# An antibody Fv against a Clp protease N-terminal domain-containing protein

Our starting design is an antibody Fv, with both its VH and VL domains resting against a Clp protease N-terminal domain-containing protein from Gammaproteobacteria. Every structure and outcome we discuss is computed, and no affinity is measured.

The target: MLRRLNPYCARAMEGAASLCQTRAHAEILPEHWLLKLLEQGEGDLTVLARRYEWDMDAIWQDLLNFLEKLPRSVRSRPQLSDSTQTLMQDAWLRASLAGEEQIRSIHLLMALVDRQSLVRCDGLWPLLTLGVS

The starting design: VH: DVQLQESGPSLVKPSQTLSLTCSVTGDSIPRSRRSWIRKFPGNRLEYMGYVLSSDRKFYNPSLKSRISITRDTSKNQYYLDLNSVTTEDTATYYCANLHRGYWGQGTLVTVSA VL: DIVLTQSPATLSVTPGNSVSLSCRASQSVGTSLHWYQQKSHESPRLLIKYANKRLSGIPSRFSGSGSGTDFTLSINSVETEDFGMYFCQQSYDGPFTFGGGTKLEIK

Numbering runs sequentially along each chain. Binder residues carry VH or VL, and residues without a prefix belong to the target.

VL lies along a helix, with hydrogen bonds to Q61 and N65 and salt bridges to D55, D57 and K69. VH reaches across to D62 and covers a second patch around Q116, D122, W125 and V132. Each design is built on the running best and compared with it.

## 1. VL T31D + VL Y92G

Variant VL T31D + VL Y92G, set against the target, shows a large predicted loss in affinity. In the starting design, VL T31 hydrogen-bonds to Q61, while VL Y92 lies against N65 and K69. Glycine removes that ring, and aspartate brings negative charge toward an already acidic helix. Either could hurt, but the variant has no reliable pose to inspect.

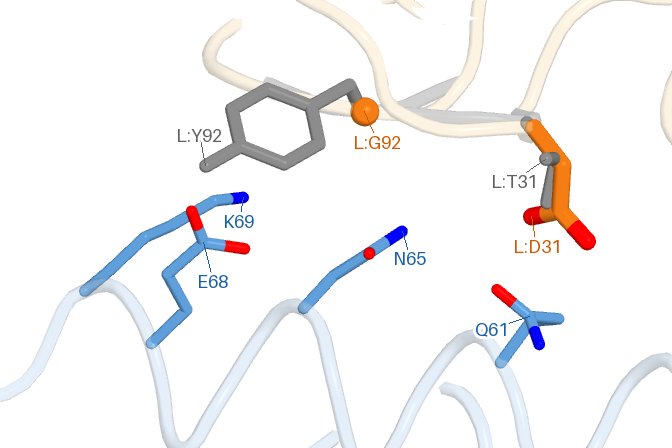
VL Y92G and VL T31D overlaid on the earlier pose near Q61, N65 and K69, with old side chains gray, new ones orange and target residues blue. Only one of the repeated predictions is pictured each time, with dashes for its possible hydrogen bonds; the text follows the consensus of the predictions, so the two can differ.

## 2. VH R33L + VH Y50I

When VH R33L + VH Y50I is applied, predicted binding weakens sharply. VH R33 normally forms a salt bridge with D62, and VH Y50 hydrogen-bonds to D122. Hydrocarbon side chains can do neither, which plausibly explains why the complex no longer settles into a clear arrangement.

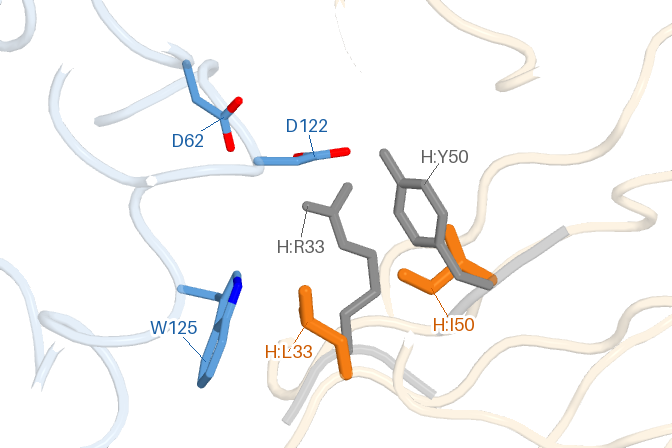
VH R33L and VH Y50I overlaid on the earlier pose, with D62, D122 and W125.

## 3. VH R33K + VH S54K + VL Y92E

Next comes VH R33K + VH S54K + VL Y92E, and predicted binding worsens greatly. Lysine keeps the charge facing D62 but lacks arginine's broad hydrogen-bonding head. A long cation also replaces the serine beside Q116, and the ring against N65 and K69 disappears. With the pose uncertain, we cannot divide the blame.

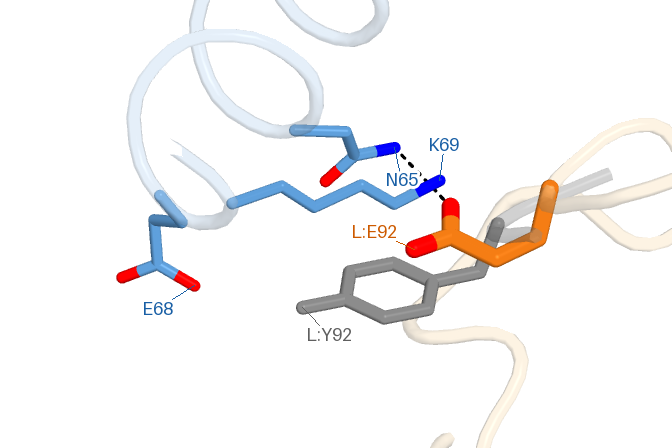
VL Y92E with N65, E68 and K69.

## 4. VH S32G + VH S54D

Variant VH S32G + VH S54D brings essentially no change in predicted affinity. VH position 32 only grazes W125, before and after. The aspartate loosens the serine's contact with Q116, while VH R31 moves against W125. These small shifts may cancel, and we keep the starting design.

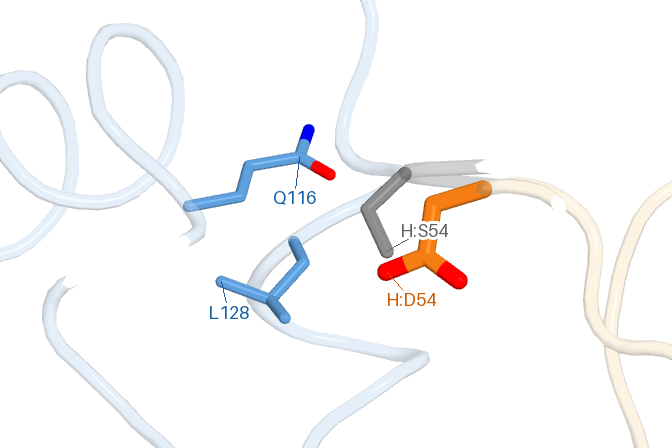
VH S54D with Q116 and L128.

## 5. VH R56H + VH H99Y + VL Y92F

With VH R56H + VH H99Y + VL Y92F, binding is expected to weaken a great deal. Consider what VH R56 does in CDR-H2: it pairs with D122 and hydrogen-bonds to the backbone of Q116, V119 and R120. Histidine is shorter and mostly neutral, so it probably cannot take over. However, the rings against W125 and K69 change too, and no dependable pose emerges.

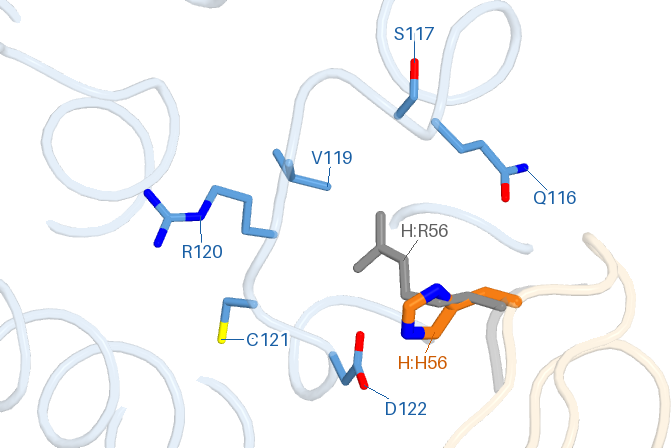
VH R56H overlaid on the earlier pose, with Q116, V119, R120 and D122.

## 6. VH S28T + VL Y50F

We turn to VH S28T + VL Y50F, where predicted binding worsens. VH S28 has no lasting contact to lose, and VL Y50 sits against A58 and Q61. Phenylalanine keeps the ring but drops the hydroxyl, which may matter on so polar a helix. The variant's placement is too uncertain to confirm that.

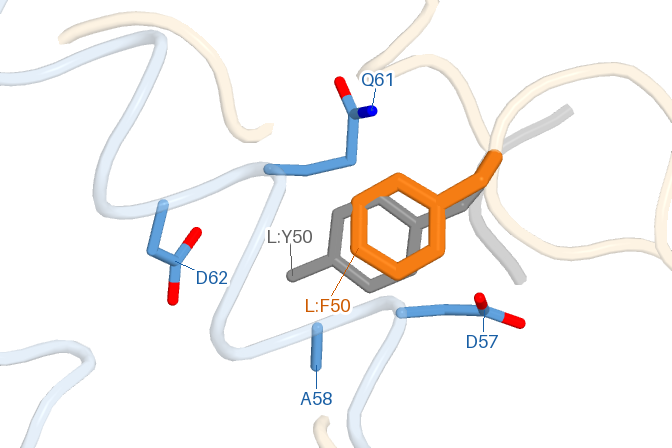
VL Y50F with D57, A58, Q61 and D62.

## 7. VH S53G + VH S54L + VL S32D

For VH S53G + VH S54L + VL S32D, the computed result is a large loss in affinity. The two VH serines lie near W125 and Q116, and VL S32 hydrogen-bonds to N65. An aspartate there may disturb the bond or be repelled by nearby acids, although the reshaped CDR-H2 is also a suspect. We get no trustworthy pose.

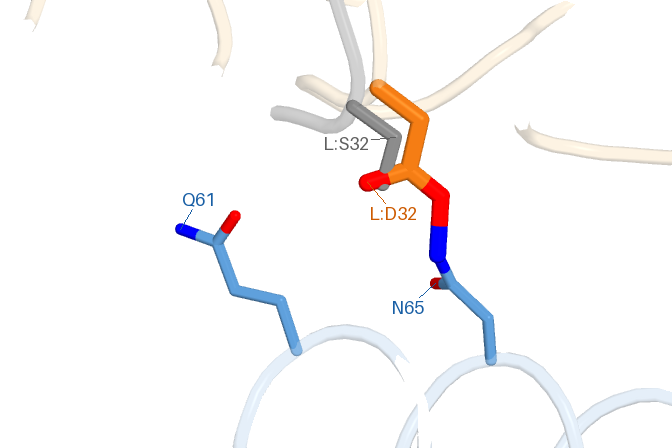
VL S32D with Q61 and N65.

## 8. VH S32I + VH L52R

When VH S32I + VH L52R is applied, the modelled interaction weakens severely and the pose becomes unclear. VH L52 fits against D122 and W125. Arginine might seem a natural partner for D122, but VH R56 already fills that role, so I suspect crowding. Isoleucine adds further bulk near W125.

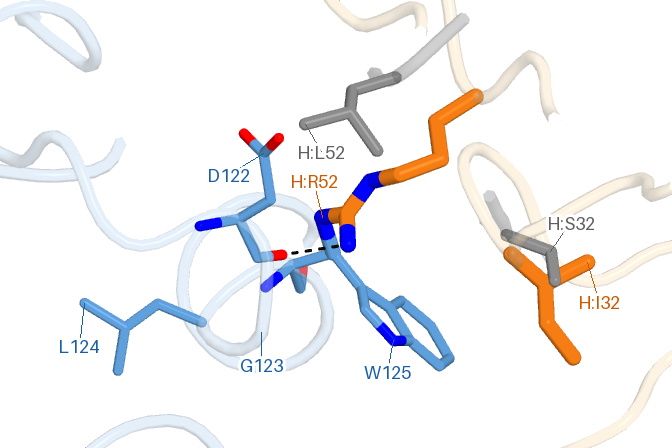
VH L52R and VH S32I with D122 and W125.

## 9. VH R31K + VL Y92F

Now take VH R31K + VL Y92F: predicted binding worsens. The lysine, like the arginine, only brushes the region around W125. The phenylalanine still covers N65 and K69, keeps its backbone hydrogen bond to K69 and adds contact with E68. These contacts do not explain the loss.

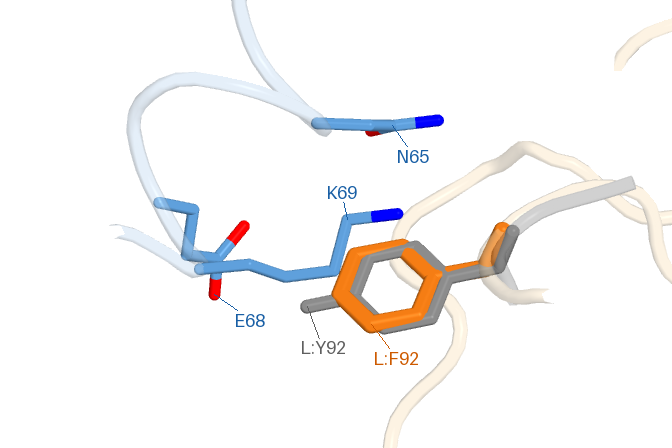
VL Y92F with N65, E68 and K69.

## 10. VH H99N + VL G30S

Variant VH H99N + VL G30S shows a predicted gain in affinity. In CDR-H3, asparagine gives up histidine's packing on W125 and only skims the surface. In CDR-L1, serine hydrogen-bonds to Q61, where glycine had no regular contact. That bond is an appealing explanation, though the replacements are not tested separately. Both enter the running best.

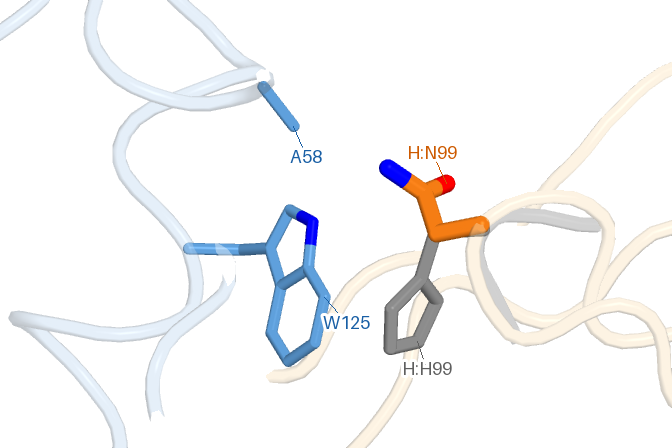
VH H99N with A58 and W125.

## 11. VH P30M + VH R56Q

Once VH P30M + VH R56Q is applied, predicted binding falls steeply. Methionine rests on V132 just as proline does. Glutamine, however, loses the D122 salt bridge and the backbone bonds to Q116 and V119, and finds nothing in return. Together with design 5, this suggests that the site needs arginine's reach and charge.

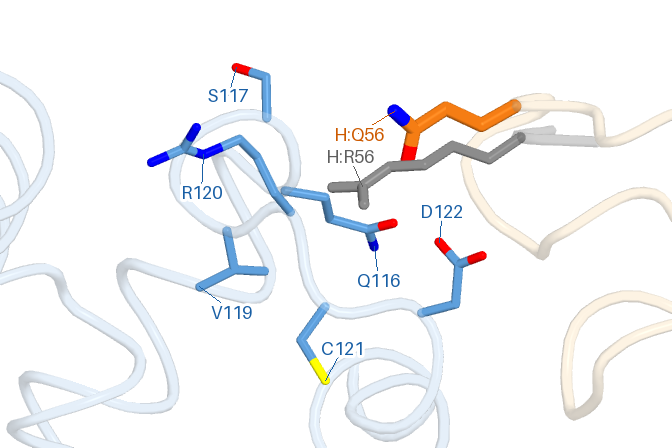
VH R56Q with Q116, V119 and D122.

## 12. VH S32G + VH S54T + VH N99E

Here we have VH S32G + VH S54T + VH N99E, and predicted binding holds about level. Glycine stays marginal, threonine sits closer against Q116, and glutamate hydrogen-bonds to W125. VH R31 also gains contact with W125, but VH P30 leaves V132. New contacts evidently need not bring a net benefit, and the running best stands.

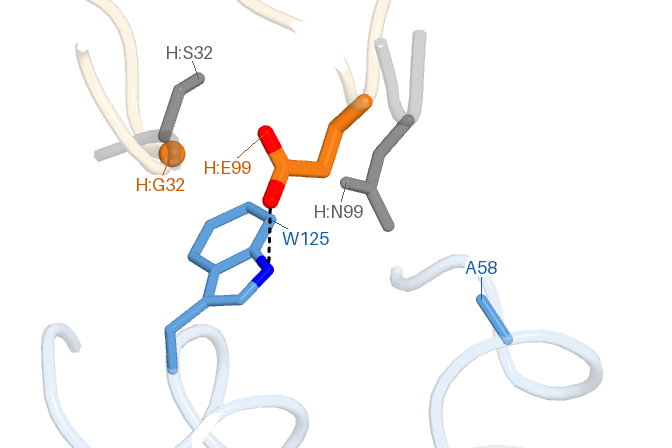
VH N99E and VH S32G with A58 and W125.

## 13. VH R100K + VL T31K

Variant VH R100K + VL T31K gives a gain in computed affinity. VH position 100 remains barely within reach of E53, and the VL lysine actually forfeits threonine's hydrogen bond to Q61. Elsewhere, VL Y50 bonds to D62, VH S54 packs against Q116 and VH N99 against W125, while VL Y92 eases off E68. Positive charge may suit this acidic helix, which would fit the loss with VL T31D in design 1. We carry both replacements forward.

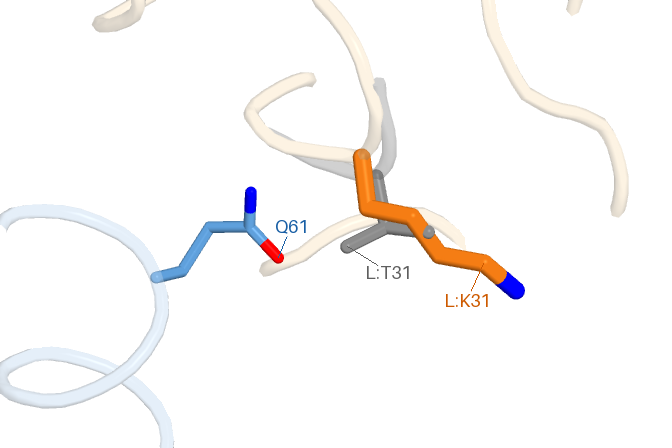
VL T31K with Q61.

## 14. VH S53D + VL Y50W

When VH S53D + VL Y50W is applied, binding is predicted to weaken. Tryptophan still covers A58 and Q61 but loses the bond to D62, again hinting that tyrosine's hydroxyl is useful. The aspartate settles against V132, and VH R31 gains backbone bonds to T129 and V132. Meanwhile VH P30 slips off V132, and VH Y50 and VH L52 lose their packing on D122, apparently a poor exchange.

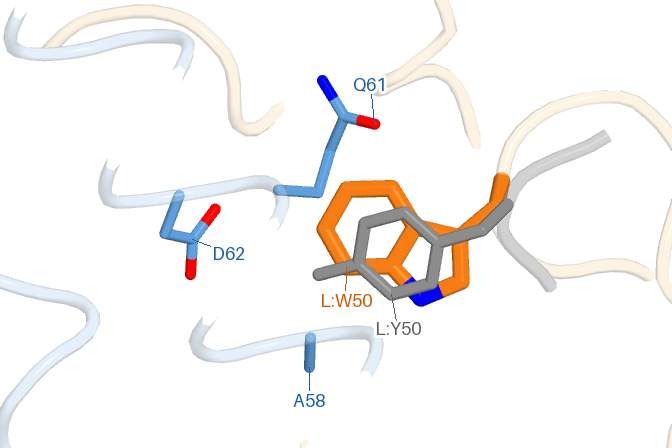
VL Y50W with A58, Q61 and D62.

## 15. VH P30A + VH S54P + VL F96Y

Consider VH P30A + VH S54P + VL F96Y: predicted binding improves. Alanine trades packing on V132 for a backbone hydrogen bond to W125. The new proline lets go of Q116, and VL position 96 has no sustained contact either way.

Around them, VH S53 and VH R56 replace VH R33 and VH N99 against W125, VH R31 bonds to the backbone of V132, and VL Y50 loses its bond to D62. Moving a proline from CDR-H1 to CDR-H2 may reseat both loops, though no single replacement can claim the credit. All three are kept.

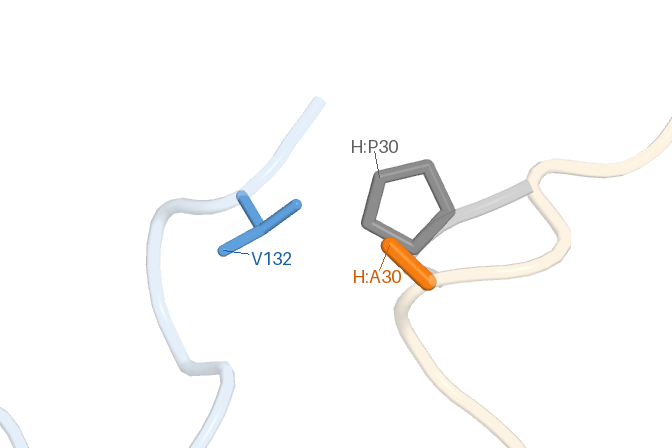
VH P30A with V132.

## What this target wants from a binder

Design 15 is the best overall, with a confidently modelled interface and far better predicted binding than the start. It carries VH P30A + VH S54P + VH H99N + VH R100K + VL G30S + VL T31K + VL F96Y.

Its sequence: VH: DVQLQESGPSLVKPSQTLSLTCSVTGDSIARSRRSWIRKFPGNRLEYMGYVLSPDRKFYNPSLKSRISITRDTSKNQYYLDLNSVTTEDTATYYCANLNKGYWGQGTLVTVSA VL: DIVLTQSPATLSVTPGNSVSLSCRASQSVSKSLHWYQQKSHESPRLLIKYANKRLSGIPSRFSGSGSGTDFTLSINSVETEDFGMYFCQQSYDGPYTFGGGTKLEIK

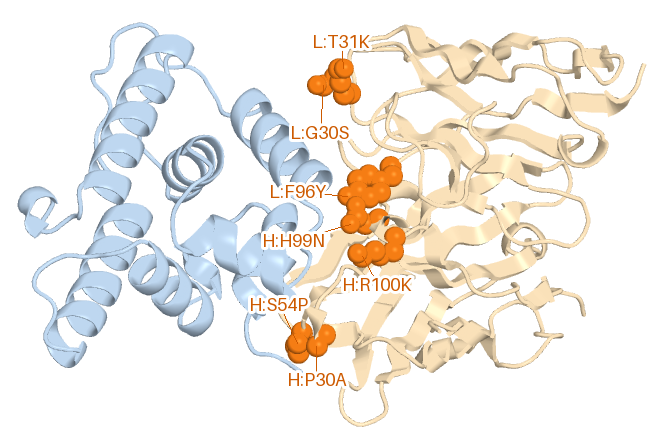
The whole final complex, with the target pale blue, the binder pale orange and side chains that differ from the start as orange spheres.

The predictions favor positive charges facing the target's acids: arginine at VH 56 for D122 and the neighboring backbone, arginine at VH 33 for D62, and lysine at VL 49 for D55. Aspartate at VL 93 answers K69. They also favor tyrosines at VH 50, VL 50 and VL 92, leucine at VH 52 against W125, and small hydrogen-bonding serines at VL 30 and VL 32 for Q61 and N65. VH positions 30, 54 and 99 leave more room for variation.

They disfavor designs that shorten or neutralize those arginines, replace those tyrosines, add bulk near W125, or put acids in CDR-L1. Since every design combines replacements, each of these preferences remains an inference.